# A nanobody against a DUF2845 domain-containing protein

The starting design is a 117-residue nanobody set against a helix and neighbouring strands of a DUF2845 domain-containing protein from Pseudomonadota. Every structure and outcome here is a model's prediction, not a measurement. Numbering runs sequentially along each chain, without an antibody scheme.

Target: MPILFCVAIVSVAHAQGRSLPAGALREGTLANEKLIRDAKIGVAAKVAVLGCSKPETLQPFVLAAPTGKIGSRHWKEQWVIGGCGKTYPITIDFMEDGQNAAIWTIRDR

Starting nanobody: EVQLVESGGGLVQPGGSLRLSCAASGGTLSTYSIGWFRQAPGKEREFVAAIFDSRGYTAYADSVKGRFTISADNSKNTAYLQMNSLKPEDTAVYYCAKFSADWEYDWGQGTLVTVSS

Folding the sequences together gives this model.
Amino acid sequence: MPILFCVAIVSVAHAQGRSLPAGALREGTLANEKLIRDAKIGVAAKVAVLGCSKPETLQPFVLAAPTGKIGSRHWKEQWVIGGCGKTYPITIDFMEDGQNAAIWTIRDR
Amino acid sequence: EVQLVESGGGLVQPGGSLRLSCAASGGTLSTYSIGWFRQAPGKEREFVAAIFDSRGYTAYADSVKGRFTISADNSKNTAYLQMNSLKPEDTAVYYCAKFSADWEYDWGQGTLVTVSS
């Protein structure tokens, strides 16, 4: 059930198929609605660390597809956050917690 | 809706320590990220520290790393900011904030910290 909430579909300039962030497999997120909501809390804090306390838009990209065993699979996304006149690329690791849910971790780099 | 009340501010000499508290009501700390910000006279509010993921990871502004420590006590529904080796440039009103998924923040009323000899 796709729900498109805060993703600004600001077109990457139609200059080439080369507008994906480096290493991205595709635009979009594999996270469900609850996981997106939970991770947005941490993203707000991370963007504040980077100097912006007013995040406004989210454009997600899949960096690495899920690997591992069912119930403990992990994957990686980059969420490009718009706010304060800038963009902030935030890398997020997702991992299933064995209880039909997932954990998110924001990397410093 | 969550309400936040800061306490623990005061006057301290350079090199001293203070511990700020941020008590939450109307929700639990384990359901959201808590951050500390500060605003000095004539300046913009700036980030200080936060707890911001499901594992309790923390982040700090470069200006306070190694001197300030954020923590939480879920049994008391309270977050803390331990401030050591205080400097005059740490003088500010300190605010705690709850980060939420809708990117609307709830702020406390602030507590004044003055570092002066």

In CDR3, Trp103 nestles among target Lys40, Pro55, Glu56, Thr57, Leu58 and Ile81, hydrogen-bonding to the Lys40 backbone. The binder's Phe99, Ala101 and Tyr105 lie along the helix, with Tyr105 also bonding to the backbone of target Ser53. CDR2 spans helix and strand, while framework Phe37 and Phe47 meet target Ala48.

Each mutant is compared with the template, the best design so far. Mutations always refer to the binder.

## CDR2 and CDR3 along the helix

The Phe52Ile, Asp53Ser, Glu104Ser variant is predicted to bind tighter than the starting design and becomes the template. In CDR2, Phe52 rested on target Gly42 and Ala45, whereas Ile52 reaches Ile41 and Trp104, plausible partners for a branched hydrocarbon. Neither new serine holds a contact, and this mutant cannot apportion the credit.

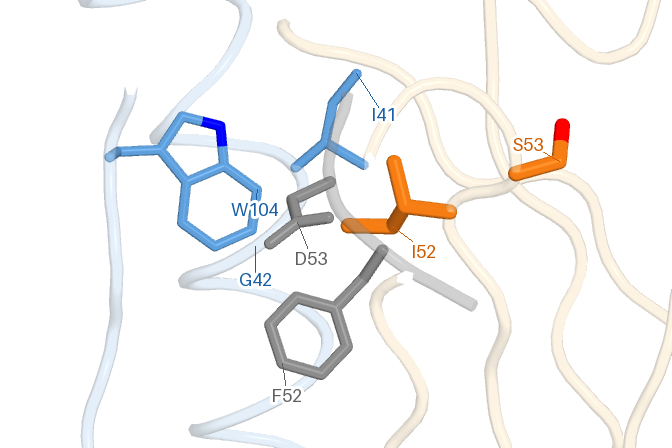
Phe52Ile and Asp53Ser near target Ile41, Gly42 and Trp104, with the old binder overlaid on the new pose, old side chains gray, new ones orange and target residues blue. Here and below, any dashes link polar atoms that lie close in one sampled model; the description keeps to bonds found in a majority of the models.

With Arg55Leu, Ala101Ser and Asp102Tyr, predicted affinity falls sharply. Leu55 still touches target Trp104 but cannot make arginine's hydrogen bond to its backbone, and Ile52 loses Trp104. Ser101 keeps alanine's contacts and Tyr102 finds no lasting partner, making position 55 a suspect.

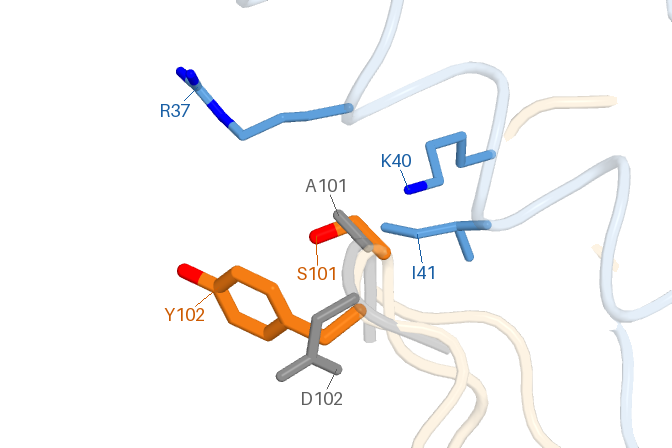
Ala101Ser and Asp102Tyr with target Arg37, Lys40 and Ile41.

Swapped into the template, Ser100Leu boosts predicted binding and is carried forward. Both residues merely graze target Ile41. However, Ile52 gains target Ala45, Arg55 bonds to Thr105, and Tyr105 bonds to the Ser53 backbone, so leucine may act indirectly by settling CDR3.

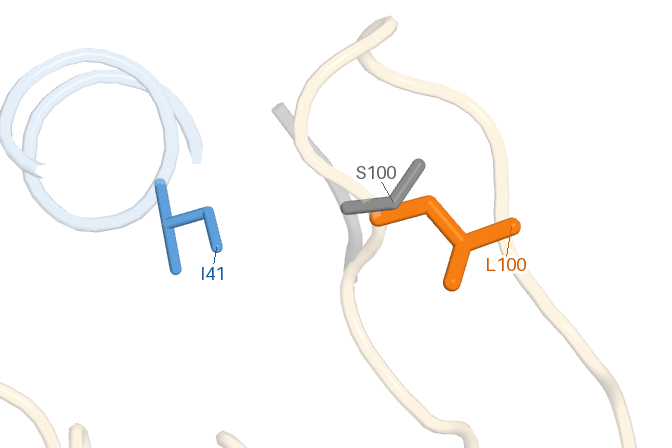
Ser100Leu beside target Ile41.

Ser33Gly, Ser54Arg and Ala101Met together give a looser predicted binder. Gly33 in CDR1 skims target Ile41 as serine did, and Arg54 loses a faint touch on Trp104. Met101 keeps target Arg37 and Ile41 but lacks the backbone bond to Lys40, perhaps because its bulk displaces the loop. The contacts gained with Leu100 also vanish, though others appear.

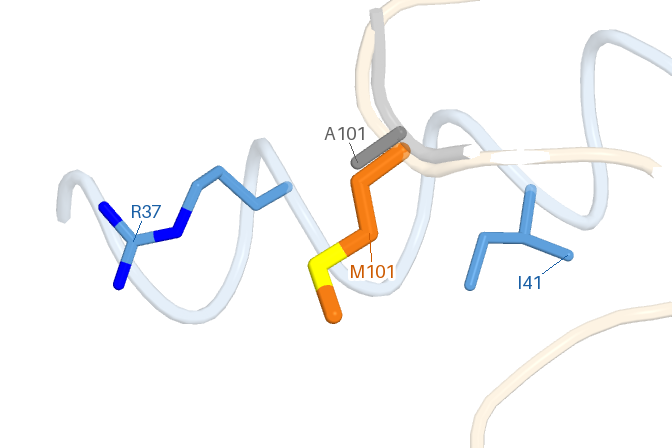
Ala101Met with target Arg37 and Ile41.

## The flanks of CDR3 and the strand beside CDR2

The Ser33Asn, Tyr105Lys variant is predicted to bind far more weakly. Ser33 brushed target Ile41 and Tyr105 bonded to the Ser53 backbone, but the mutant cannot be placed reliably, so its contacts are unknown.

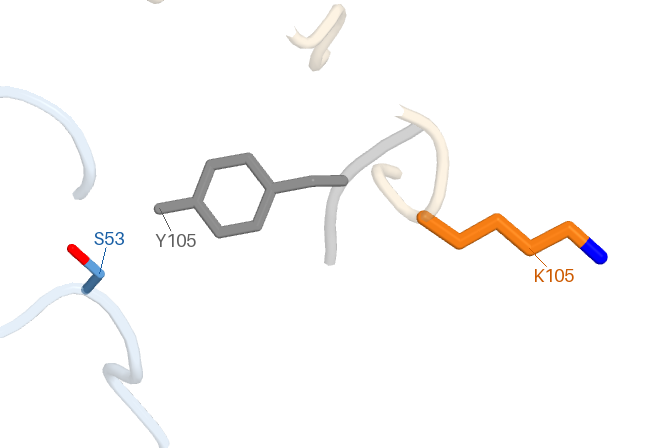
Tyr105Lys near target Ser53, with the mutant overlaid on the template's pose.

With Ser54Thr, Phe99His and Tyr105Arg, expected affinity drops steeply. Again, no dependable pose emerges. Phe99 covered target Ile41, Ala44 and Ala45, a nonpolar patch that may suit histidine poorly, but the tyrosine has gone too.

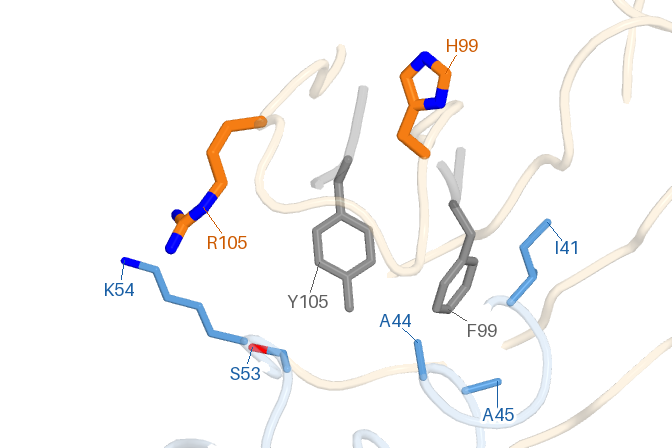
Phe99His and Tyr105Arg with target Ile41, Ala44, Ala45, Ser53 and Lys54.

Introducing Ile52Arg, Ser54Gly and Arg55Tyr severely impairs predicted binding, and leaves the pose uncertain. Plausibly, a charge sits badly where Ile52 met hydrophobic surface, and tyrosine cannot reproduce Arg55's bonds to target Trp104 and Thr105.

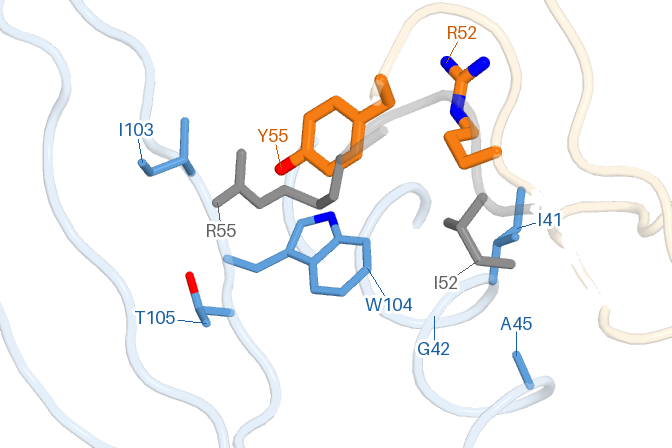
Arg55Tyr and Ile52Arg, overlaid on the template's pose, with target Ile41, Gly42, Ala45, Ile103, Trp104 and Thr105.

Leu100Ile alone yields a much looser predicted binder, with no trustworthy pose. Leucine's marginal contact with target Ile41 does not explain this. Isoleucine branches nearer the backbone and may disturb the loop's shape.

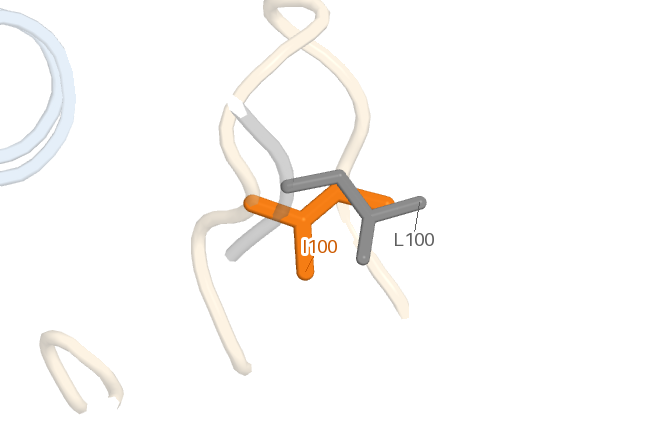
Leu100Ile, with no target residue close enough to draw.

## The helix face and its borders

The Phe99Leu, Tyr105Ser variant is expected to bind far more weakly. Leu99 only brushes target Ile41, abandoning Ala44 and Ala45, while Ser105 loses the bond to target Ser53. Both side chains seem too short to cover what the rings did.

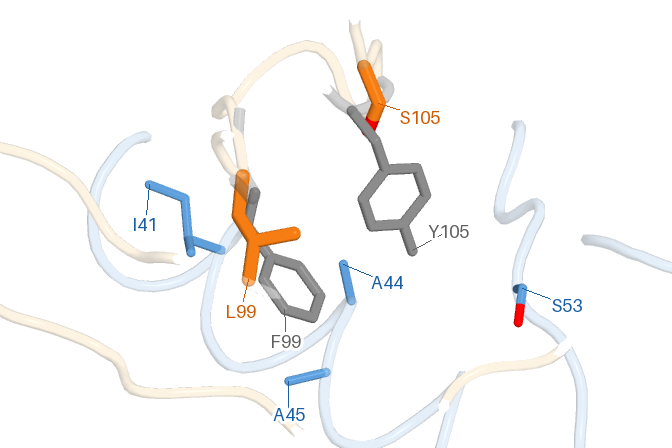
Phe99Leu and Tyr105Ser with target Ile41, Ala44, Ala45 and Ser53.

With Ser33Lys and Ala101Met, computed affinity falls a long way. Lys33 makes fuller contact with target Ile41, but Met101 loses that residue and, once more, the backbone bond to Lys40. Arg55 and Tyr105 lose their hydrogen bonds as well, suggesting a shift across the interface.

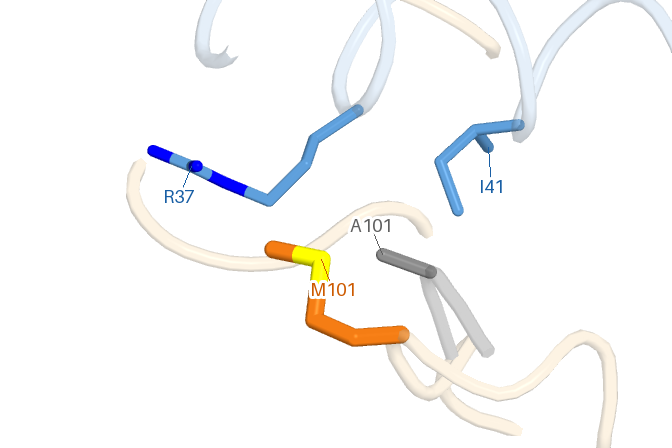
Ala101Met beside target Arg37 and Ile41.

Swapping in Ser54Val, Tyr57Ser and Phe99Tyr greatly weakens predicted binding, and no clear pose remains. Ser54 and Tyr57 had little or no contact in this template. Tyr99 might force a hydroxyl against the nonpolar helix face, though it is not tested alone.

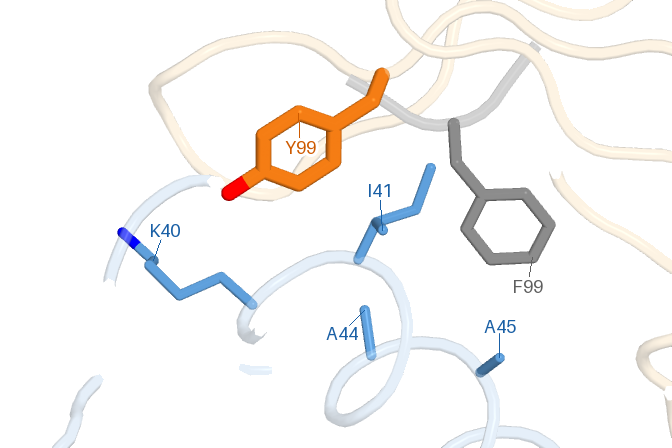
Phe99Tyr with target Lys40, Ile41, Ala44 and Ala45.

Ala50Trp with Ser54Val, both in CDR2, makes a far looser modelled binder. Trp50 presses on target Ala45, which alanine scarcely reached, and Val54 has no lasting partner. Ile52 loses Ala45 and Arg55 its bond to Thr105, so the large ring may be crowding its neighbours.

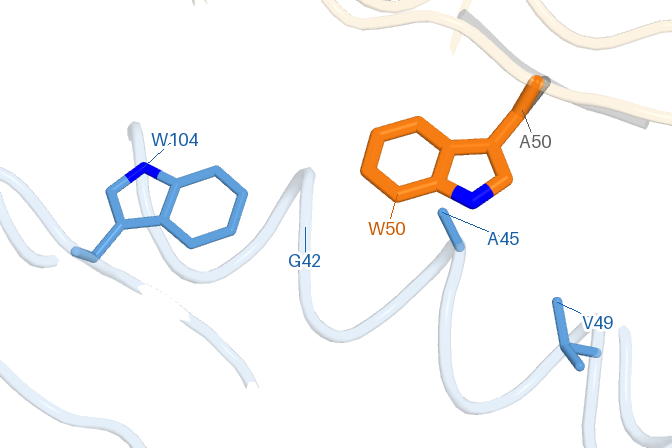
Ala50Trp among target Gly42, Ala45, Val49 and Trp104.

The Arg55Gly, Leu100Ser, Tyr105Phe variant is predicted to bind much more weakly. Gly55 gives up the strand contacts, and Ser100 undoes an earlier gain. Phe105 lies against target Ser53 and Pro55 but has no hydroxyl for the hydrogen bond. Any of these could contribute.

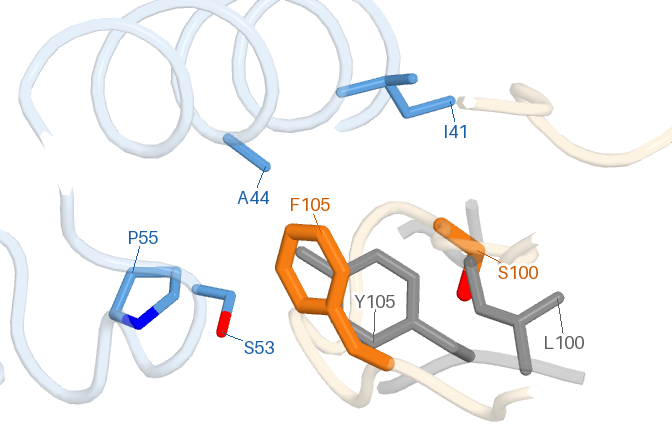
Tyr105Phe and Leu100Ser with target Ile41, Ala44, Ser53 and Pro55.

## Around target Ile41 and Ser53

With Ile52Phe alone, predicted affinity falls. The restored ring returns to target Gly42 and Ala45, giving up Ile41 and Trp104. This isolates isoleucine's advantage, which probably comes from bridging helix and strand.

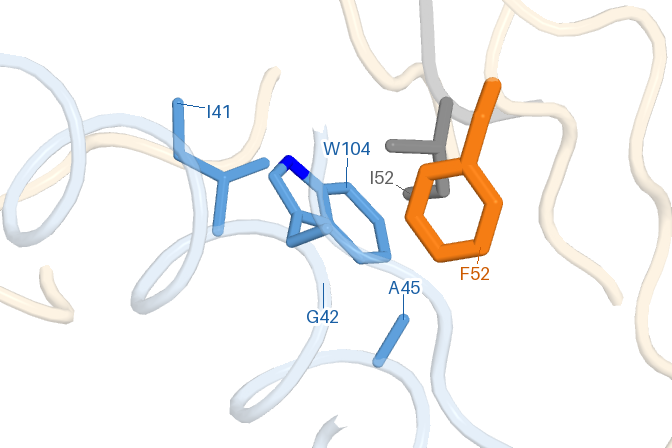
Ile52Phe with target Ile41, Gly42, Ala45 and Trp104.

Placed in the template, Ile52Val and Tyr105Glu badly impair predicted binding. The shorter Val52 keeps target Ile41 and Trp104 but misses Ala45. Glu105 only skims target Ser53 and Lys54, without tyrosine's hydrogen bond, and Phe99 also slips off Ala45.

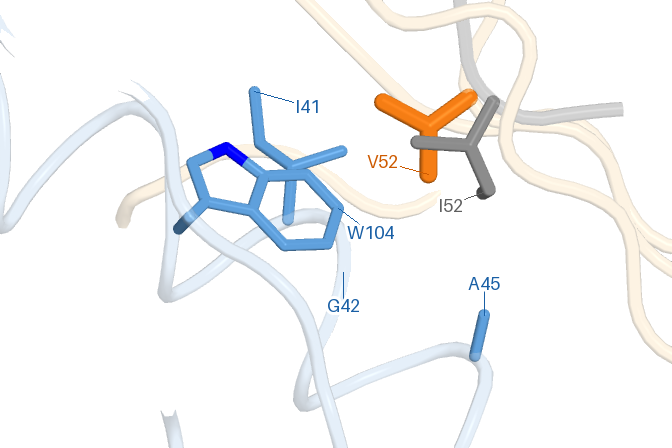
Ile52Val with target Ile41, Gly42, Ala45 and Trp104.

Ser33Asn with Gly56Ser gives a tighter predicted binder, which becomes the template. Asn33 rests against target Ile41, which serine only grazed, while position 56 makes no lasting contact before or after. Ile52 loses target Ala45 and Arg55 its bond to Thr105, so neither appears essential. The added cover on Ile41 may help, but the two mutations cannot be separated.

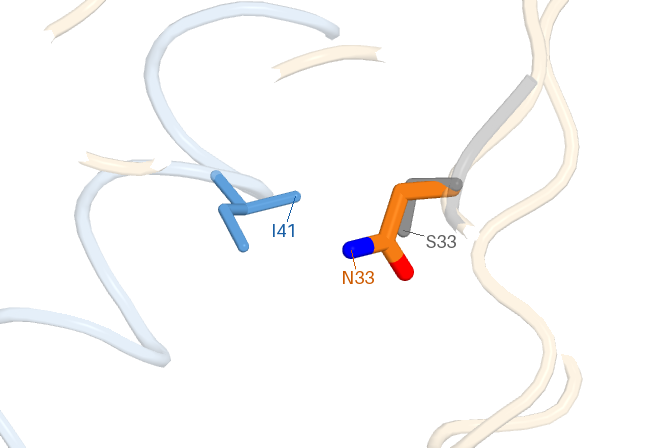
Ser33Asn beside target Ile41.

The Tyr105Arg variant is predicted to bind far more weakly than this template. Tyrosine lay against target Ser53 and bonded to its backbone, whereas arginine hardly reaches it. Tyr57 also loses target Trp104, and Ala101 loses Ile41. A rigid ring carrying a hydroxyl seems to suit this spot better than a flexible, charged chain.

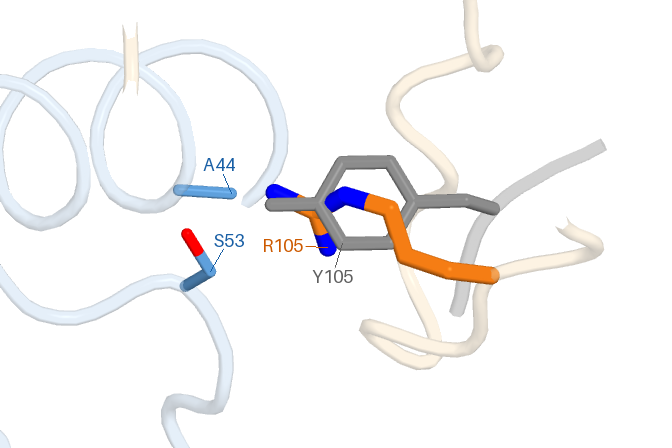
Tyr105Arg with target Ala44 and Ser53.

## The whole interface

The best design carries Ser33Asn, Phe52Ile, Asp53Ser, Gly56Ser, Ser100Leu and Glu104Ser. It is predicted to bind far better than the starting nanobody, with moderate confidence in the modelled interface.

Final nanobody: EVQLVESGGGLVQPGGSLRLSCAASGGTLSTYNIGWFRQAPGKEREFVAAIISSRSYTAYADSVKGRFTISADNSKNTAYLQMNSLKPEDTAVYYCAKFLADWSYDWGQGTLVTVSS

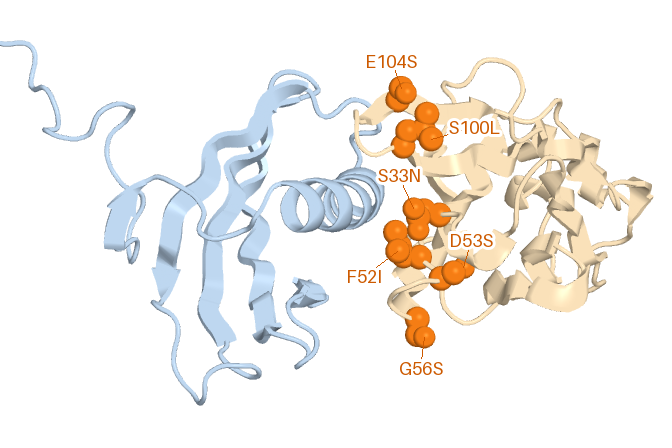
The whole final complex, with the target pale blue, the binder pale orange and side chains that differ from the start shown as orange spheres.

The predictions favor close, mostly nonpolar cover of the target helix around Ile41, Ala44 and Ala45, edged by hydrogen bonds to the target's backbone. Binder Trp103 makes the broadest contact and Phe47 covers target Ala48 and Val49, although neither is ever mutated.

Single mutations give the firmest guidance: isoleucine over phenylalanine at binder position 52, leucine over serine or isoleucine at 100, and tyrosine over arginine at 105. Every mutant lacking Tyr105 fares much worse. Combined mutations suggest, less securely, keeping Phe99 on the helix, a small Ala101 by target Lys40, Arg55 bonded to the backbone of target Trp104, and Asn33 together with Ser56.

The predictions disfavor added bulk at 50 or 101, polar or shorter side chains at 99, and charge at 52 or 105. Even a conservative swap with little target contact, such as Leu100Ile, can be costly in the model.